# A helical minibinder for a family 4 glycosyltransferase

The target is a family 4 glycosyltransferase from Enterobacteriaceae, possibly just one domain of the protein. Its site spans strands, loops and a helix rich in hydrophobic side chains.

Target sequence: MKREGKIIVGSCAVITERKGLQHLVSAARFLPDKYRIVIVGDGPYKVNLMKHSAENIIFFERTLSAKLYMRYFDIYAMTSLSEGFGLAAVEAVLEGCHLICSNIDTFKELFGENCSYFELEKPSSLVDAIENAELKTGNKLLSYVREKFSGENMLKGYLRIYYSNDKKK

Starting binder, 72 residues: GRSAEELIKEFKELLKEMGEYQLEGDIDKAFEVLHKAAKVMDEAEIEGDKELEEKLDKLFIEHPEAMKKLNQ

Folding the sequences together gives this model.
């Protein structure tokens, strides 16, 4: 059976250099065979990612419905070089992913000590964070995010901003 | 675009098919089906049909495999 023992590490983004997915692609080469990498999205940097891809990486085109993928991911890798808010990281936590973030100030302010971090300039730190992920324990980050962001009105507000309710007019 | 009833029917069938591939452990086929389900939901969003979007989302949330990830 192809899936037995596989751990899915995923990310969904408009694929620009700023989203830092080159770090995930680079890390994939050093991960044991039990890991599968799934990258969902499109953007001007996608060609660069695919040039340096590895056999354990699968790409899918963009979707407005990233949450469907997120529920299938075990680990969500948020590798951004910079972010304004980091809504995708919050969404991934709400969908049940173990979140690994780059160590930028935005994510440290958003998640504090509740998140796993890697160092952008140290490729081995992302590999280490993935291999050390505790996928079966209680998730303090999920509890934190649910209290802060998952109320029905709060969630609707974030979805409105992220997806732009103005498109419905 | 397709009717809401057609999209709902297709989405339900895709969720069933995805569940079957998940039970078989066939990652490639499970993601291929998931991608098709994502396209169905995208179609509802592009049309601006919020009632349909919420119904498809509820169907996905209530799918047995999705519920497993949400229980802590």
């Amino acid at each position: 059976m192809k899936r037995e023992g596989k751990i899915i590490v995923g990310s969904c983004a408009v694929i620009t250099e700023r989203k830092g997915l080159q770090h995930l692609v680079s890390a994939a080469r050093f991960l044991p065979d039990k890991y599968r990498i799934v990258i969902v999205g499109d953007g001007p940097y996608k060609v660069n990612l695919m040039k340096h891809s590895a056999e354990n990486i699968i790409f899918f085109e963009r979707t407005l419905s990233a949450k469907l993928y997120m529920r299938y991911f075990d680990i969500y890798a948020m590798t951004s070089l910079s972010e304004g808010f980091g809504l995708a990281a919050v969404e991934a936590v709400l969908e049940g992913c173990h979140l690994i973030c780059s160590n930028i100030d935005t994510f440290k302010e958003l998640f504090g000590e509740n998140c796993s971090y890697f160092e952008l300039e140290k490729p081995s730190s992302l590999v280490d964070a993935i291999e050390n992920a505790e996928l079966k324990t209680g998730n303090k980050l999920l509890s934190y995010v649910r209290e802060k962001f998952s109320g029905e009105n709060m969630l609707k507000g974030y979805l409105r901003i992220y997806y732009s309710n103005d498109k419905k007019k | 675009g397709r009717s809401a009833e057609e999209l709902i029917k297709e989405f339900k069938e895709l969720l069933k098919e995805m569940g079957e591939y998940q039970l078989e452990g066939d990652i490639d086929k499970a993601f291929e089906v998931l991608h098709k389900a994502a396209k169905v939901m995208d179609e509802a969003e592009i049309e601006g049909d919020k009632e349909l979007e919420e119904k498809l989302d509820k169907l996905f949330i209530e799918h047995p495999e999705a519920m497993k990830k949400l229980n802590q």

All structures and outcomes here come from computational prediction, and real binding may differ.

The binder lays helix 2 across the target's Phe60, Leu68, Tyr69 and Tyr72, with helix 3 alongside near Lys67 and Arg71. Each variant is compared with the working design, the highest-ranked sequence so far.

## Along helix 2

The first variant has leucine in place of the binder's Ala37, which only grazes the target's Leu68. It ranks higher and becomes the working design. Leu37 also touches Leu68 only lightly, so the contacts do not explain the gain, though leucine may fill space within the binder.

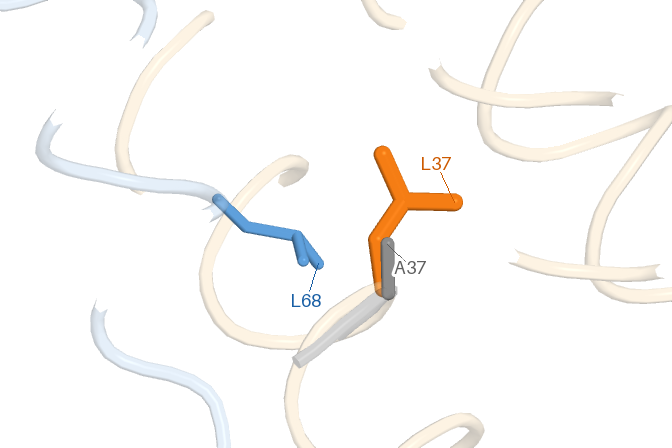
Leucine in place of Ala37 near target Leu68, with the old side chain gray, the new one orange and the target blue. Throughout, dashed lines are the polar contacts of just the one model drawn; the text follows the consensus of the predictions, so the two can differ.

Next comes tyrosine in place of Phe31, whose ring nestles among the target's Ile8, Val38, Phe60, Tyr69, Tyr72 and Phe73. The calculation strongly disfavors it and finds no reliable bound arrangement. The added hydroxyl probably lacks room or a hydrogen-bonding partner in this hydrophobic pocket.

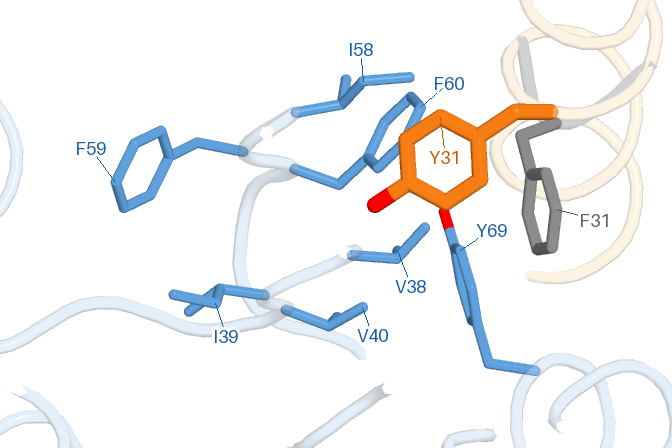
Tyrosine in place of Phe31, overlaid on the earlier pose, with target residues including Val38, Phe60 and Tyr69.

Binder Leu34 rests against the target's Leu68, Tyr69 and Tyr72. With tryptophan in its place, the variant scores far below the working design. Its position on the target becomes uncertain, suggesting that the double ring fits this space poorly.

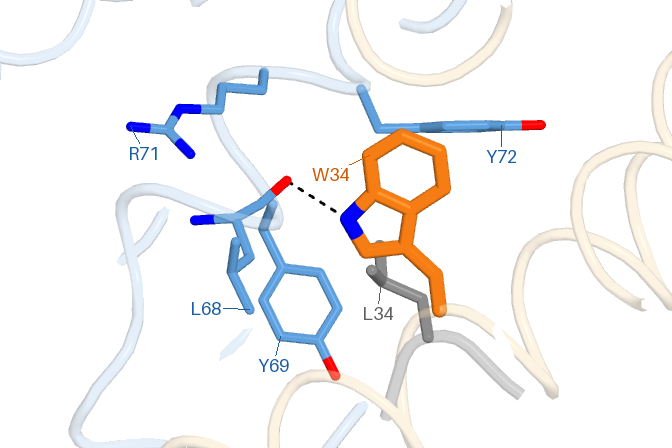
Tryptophan in place of Leu34, with target Leu68, Tyr69, Arg71 and Tyr72.

Phenylalanine in place of Leu34 presents a single ring to those three target residues. It is expected to be a much weaker binder, and no dependable complex emerges. Both side chains are hydrophobic, so size or shape is the likely problem.

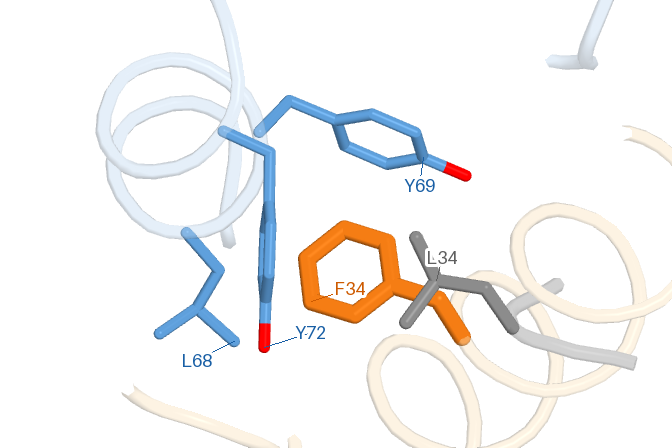
Phenylalanine in place of Leu34, with target Leu68, Tyr69 and Tyr72.

Binder His35 lies against the target's Phe60, Glu61 and Tyr69, and hydrogen-bonds to Tyr69. Phenylalanine in its place is predicted to destabilize the complex greatly, leaving the binding mode unresolved. A ring without nitrogens cannot make that bond and may sit poorly beside the charged Glu61.

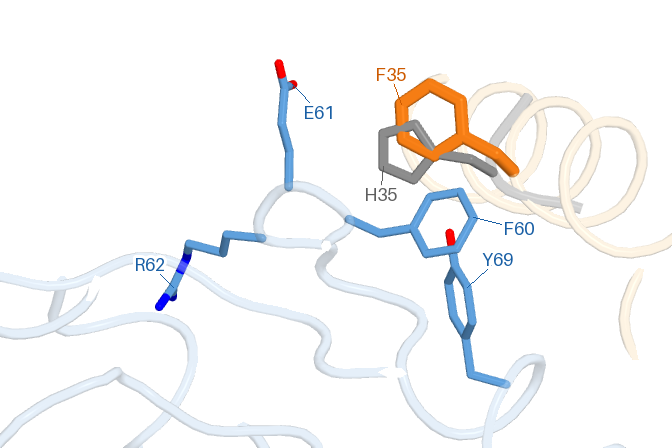
Phenylalanine in place of His35, with target Phe60, Glu61, Arg62 and Tyr69.

## Around the target's Leu68 and Tyr72

On binder helix 3, phenylalanine goes in place of Glu65, which brushes the target's Tyr72. The variant ranks about level and is not kept. The new ring also just brushes Tyr72, apparently too peripheral to stack usefully.

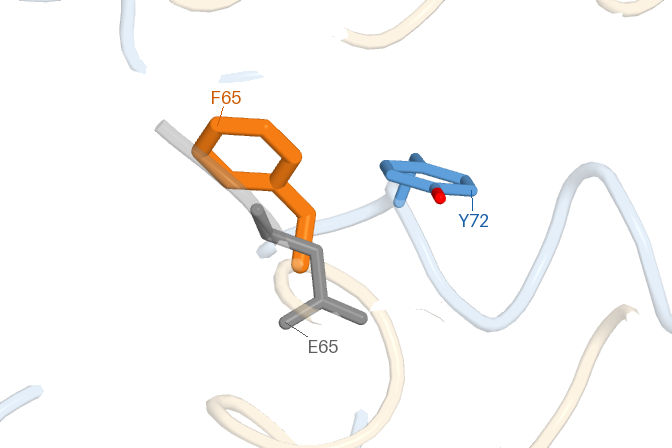
Phenylalanine in place of Glu65, near target Tyr72.

Alanine in place of Leu34 shortens the side chain that meets the target's Leu68, Tyr69 and Tyr72. This variant ranks far lower, with no convincing placement on the target. A methyl group probably leaves a cavity, so the space seems to need filling as well as fitting.

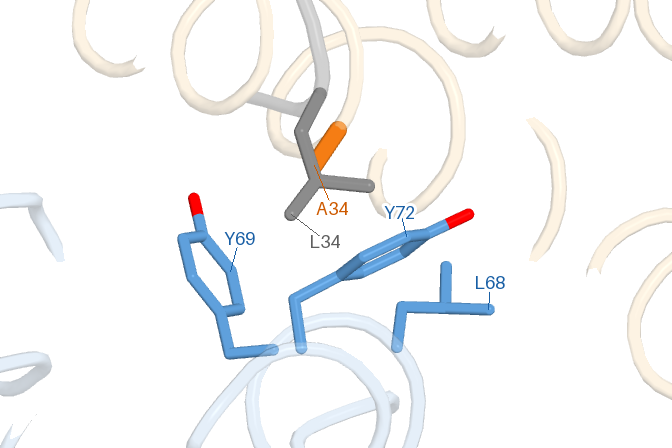
Alanine in place of Leu34, with target Leu68, Tyr69 and Tyr72.

On binder helix 1, tyrosine goes in place of Phe11, which has no lasting contact with the target. The calculation shows no real preference, and Phe11 stays. Tyr11 just reaches the target's Leu68, while binder Ile46 loses its packing against the target's Leu64. These changes may offset each other, or both may matter little.

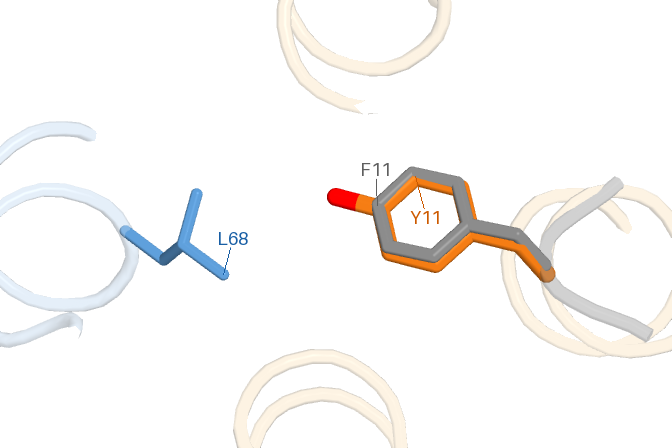
Tyrosine in place of Phe11, near target Leu68.

## Along helix 3

The next substitution is glycine in place of binder Pro64, which makes no consistent target contact. The calculation favors it, and Gly64 joins Leu37 in the working design. Glycine makes no steady contact either, so the cause is unclear. Removing proline's rigid ring may let helix 3 settle more comfortably.

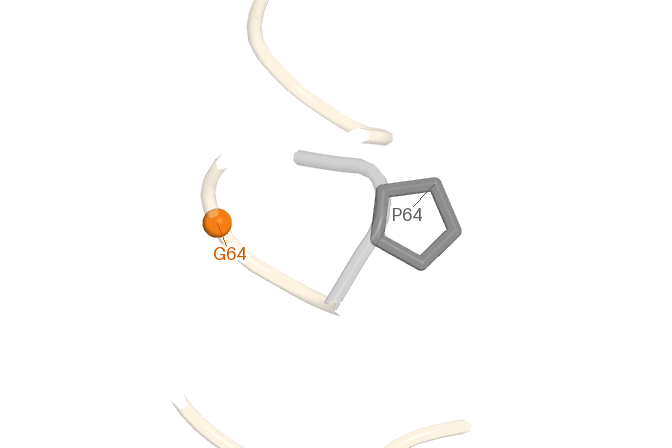
Glycine in place of Pro64, with the old binder overlaid on the new pose and no target residue close enough to draw.

Near the binder's end, Leu70 skims the target's Met1. With alanine in its place, the variant scores about the same, and leucine is retained. The contact disappears, which suggests it contributes little.

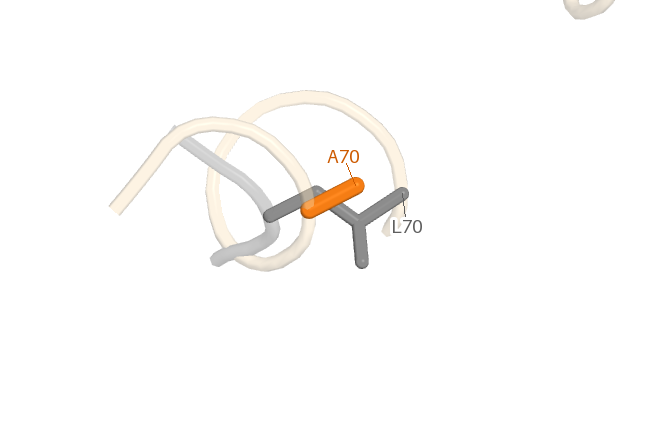
Alanine in place of Leu70, with no target residue close enough to draw.

## The target's aromatic patch

Tyrosine in place of binder Leu34 brings a ring and hydroxyl to the position facing the target's Leu68, Tyr69 and Tyr72. It is strongly disfavored, and the model cannot settle on a complex. With three aromatics and alanine all ranking far lower, leucine's intermediate size and branched shape appear to matter.

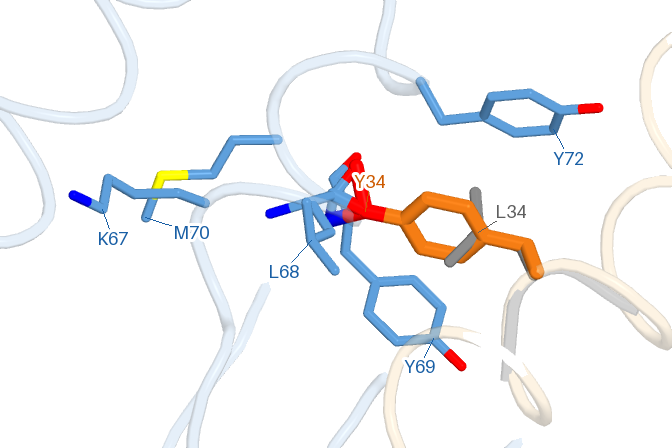
Tyrosine in place of Leu34, with target residues including Leu68, Tyr69 and Tyr72.

Proline in place of binder Phe31 alters the residue that fills the pocket between the target's strands and helix. The variant is expected to bind much more weakly, and its docking is uncertain. Proline probably leaves the pocket largely empty, and its lack of a backbone NH may also disturb helix 2.

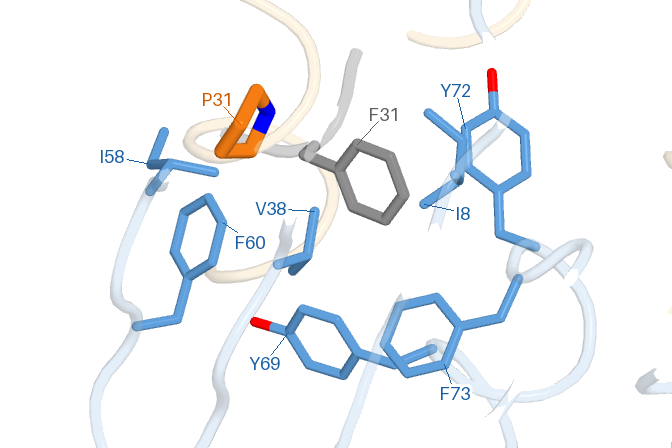
Proline in place of Phe31, overlaid on the earlier pose, with target residues including Ile8, Val38, Phe60 and Tyr72.

Tyrosine in place of Phe31 is now tested with Gly64 present, the original ring still touching the same pocket residues. It scores far below the working design, again without a trustworthy bound structure. The change in helix 3 apparently does nothing to accommodate the hydroxyl.

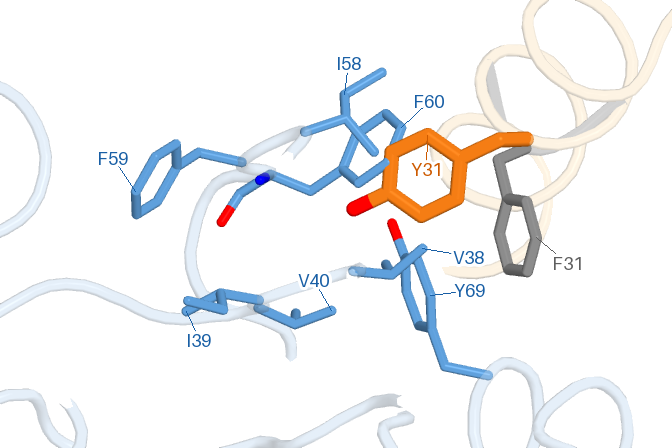
Tyrosine in place of Phe31, overlaid on the earlier pose, with target residues including Val38, Phe60 and Tyr69.

Isoleucine in place of Phe31 offers an aliphatic side chain to the pocket, which includes the target's Phe60, Tyr69, Tyr72 and Phe73. It is predicted to destabilize the complex severely, and no clear binding mode remains. Hydrophobicity alone seems insufficient: the pocket likely needs the reach and flat shape of an unmodified phenyl ring.

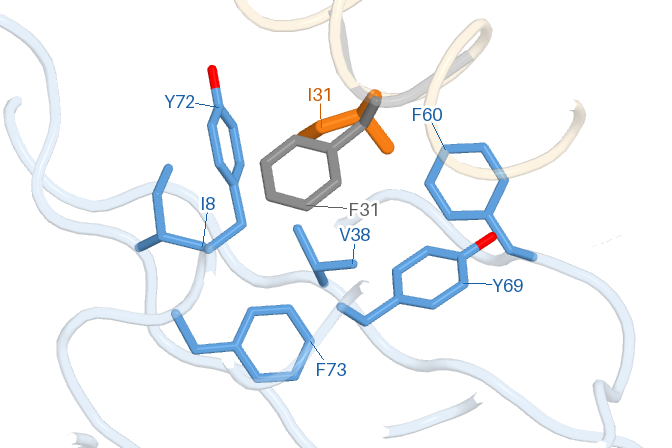
Isoleucine in place of Phe31, overlaid on the earlier pose, with target residues including Ile8, Val38, Phe60 and Tyr69.

## Where the target's loop meets its helix

Binder Ala38 lightly touches the target's Thr63, Ser65, Leu68 and Tyr69. Methionine in its place ranks far lower, and the binder can no longer be placed reliably. Alanine's light contacts probably reflect a close approach that leaves no room for a long side chain.

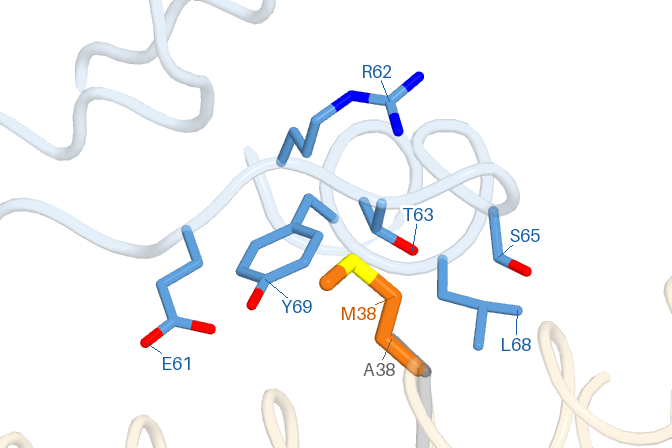
Methionine in place of Ala38, overlaid on the earlier pose, with target residues including Thr63, Ser65, Leu68 and Tyr69.

## What this target wants from a binder

The best design carries leucine in place of Ala37 and glycine in place of Pro64. It ranks far above the start, and its interface is predicted with confidence.

Final binder: GRSAEELIKEFKELLKEMGEYQLEGDIDKAFEVLHKLAKVMDEAEIEGDKELEEKLDKLFIEHGEAMKKLNQ

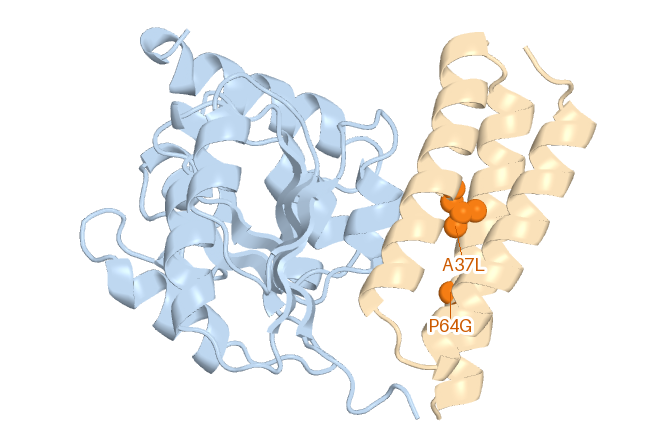
The final complex, with the target pale blue, the binder pale orange and side chains that differ from the start as orange spheres.

The predictions favor a closely fitted helix 2: phenylalanine at 31 in the hydrophobic pocket, leucine at 34 against the target's helix, hydrogen-bonding histidine at 35 and a small alanine at 38.

Supporting contacts surround this core, though no variant tests them. The binder's Asp42 hydrogen-bonds to the target's Thr63–Ser65 loop, its Met41 and Phe60 cover the target's Leu68, and its Ile46 meets the target's Leu64. Binder Asp28 forms a salt bridge with the target's Arg36, as binder Asp57 does with Lys67 and Arg71.

Outside the core, the calculation prefers Leu37 and Gly64, probably for indirect reasons, and is indifferent to the substitutions tried at binder positions 11, 65 and 70. It argues against replacing the phenyl ring at 31, putting an aromatic or alanine at 34, losing the polar ring at 35, or adding bulk at 38.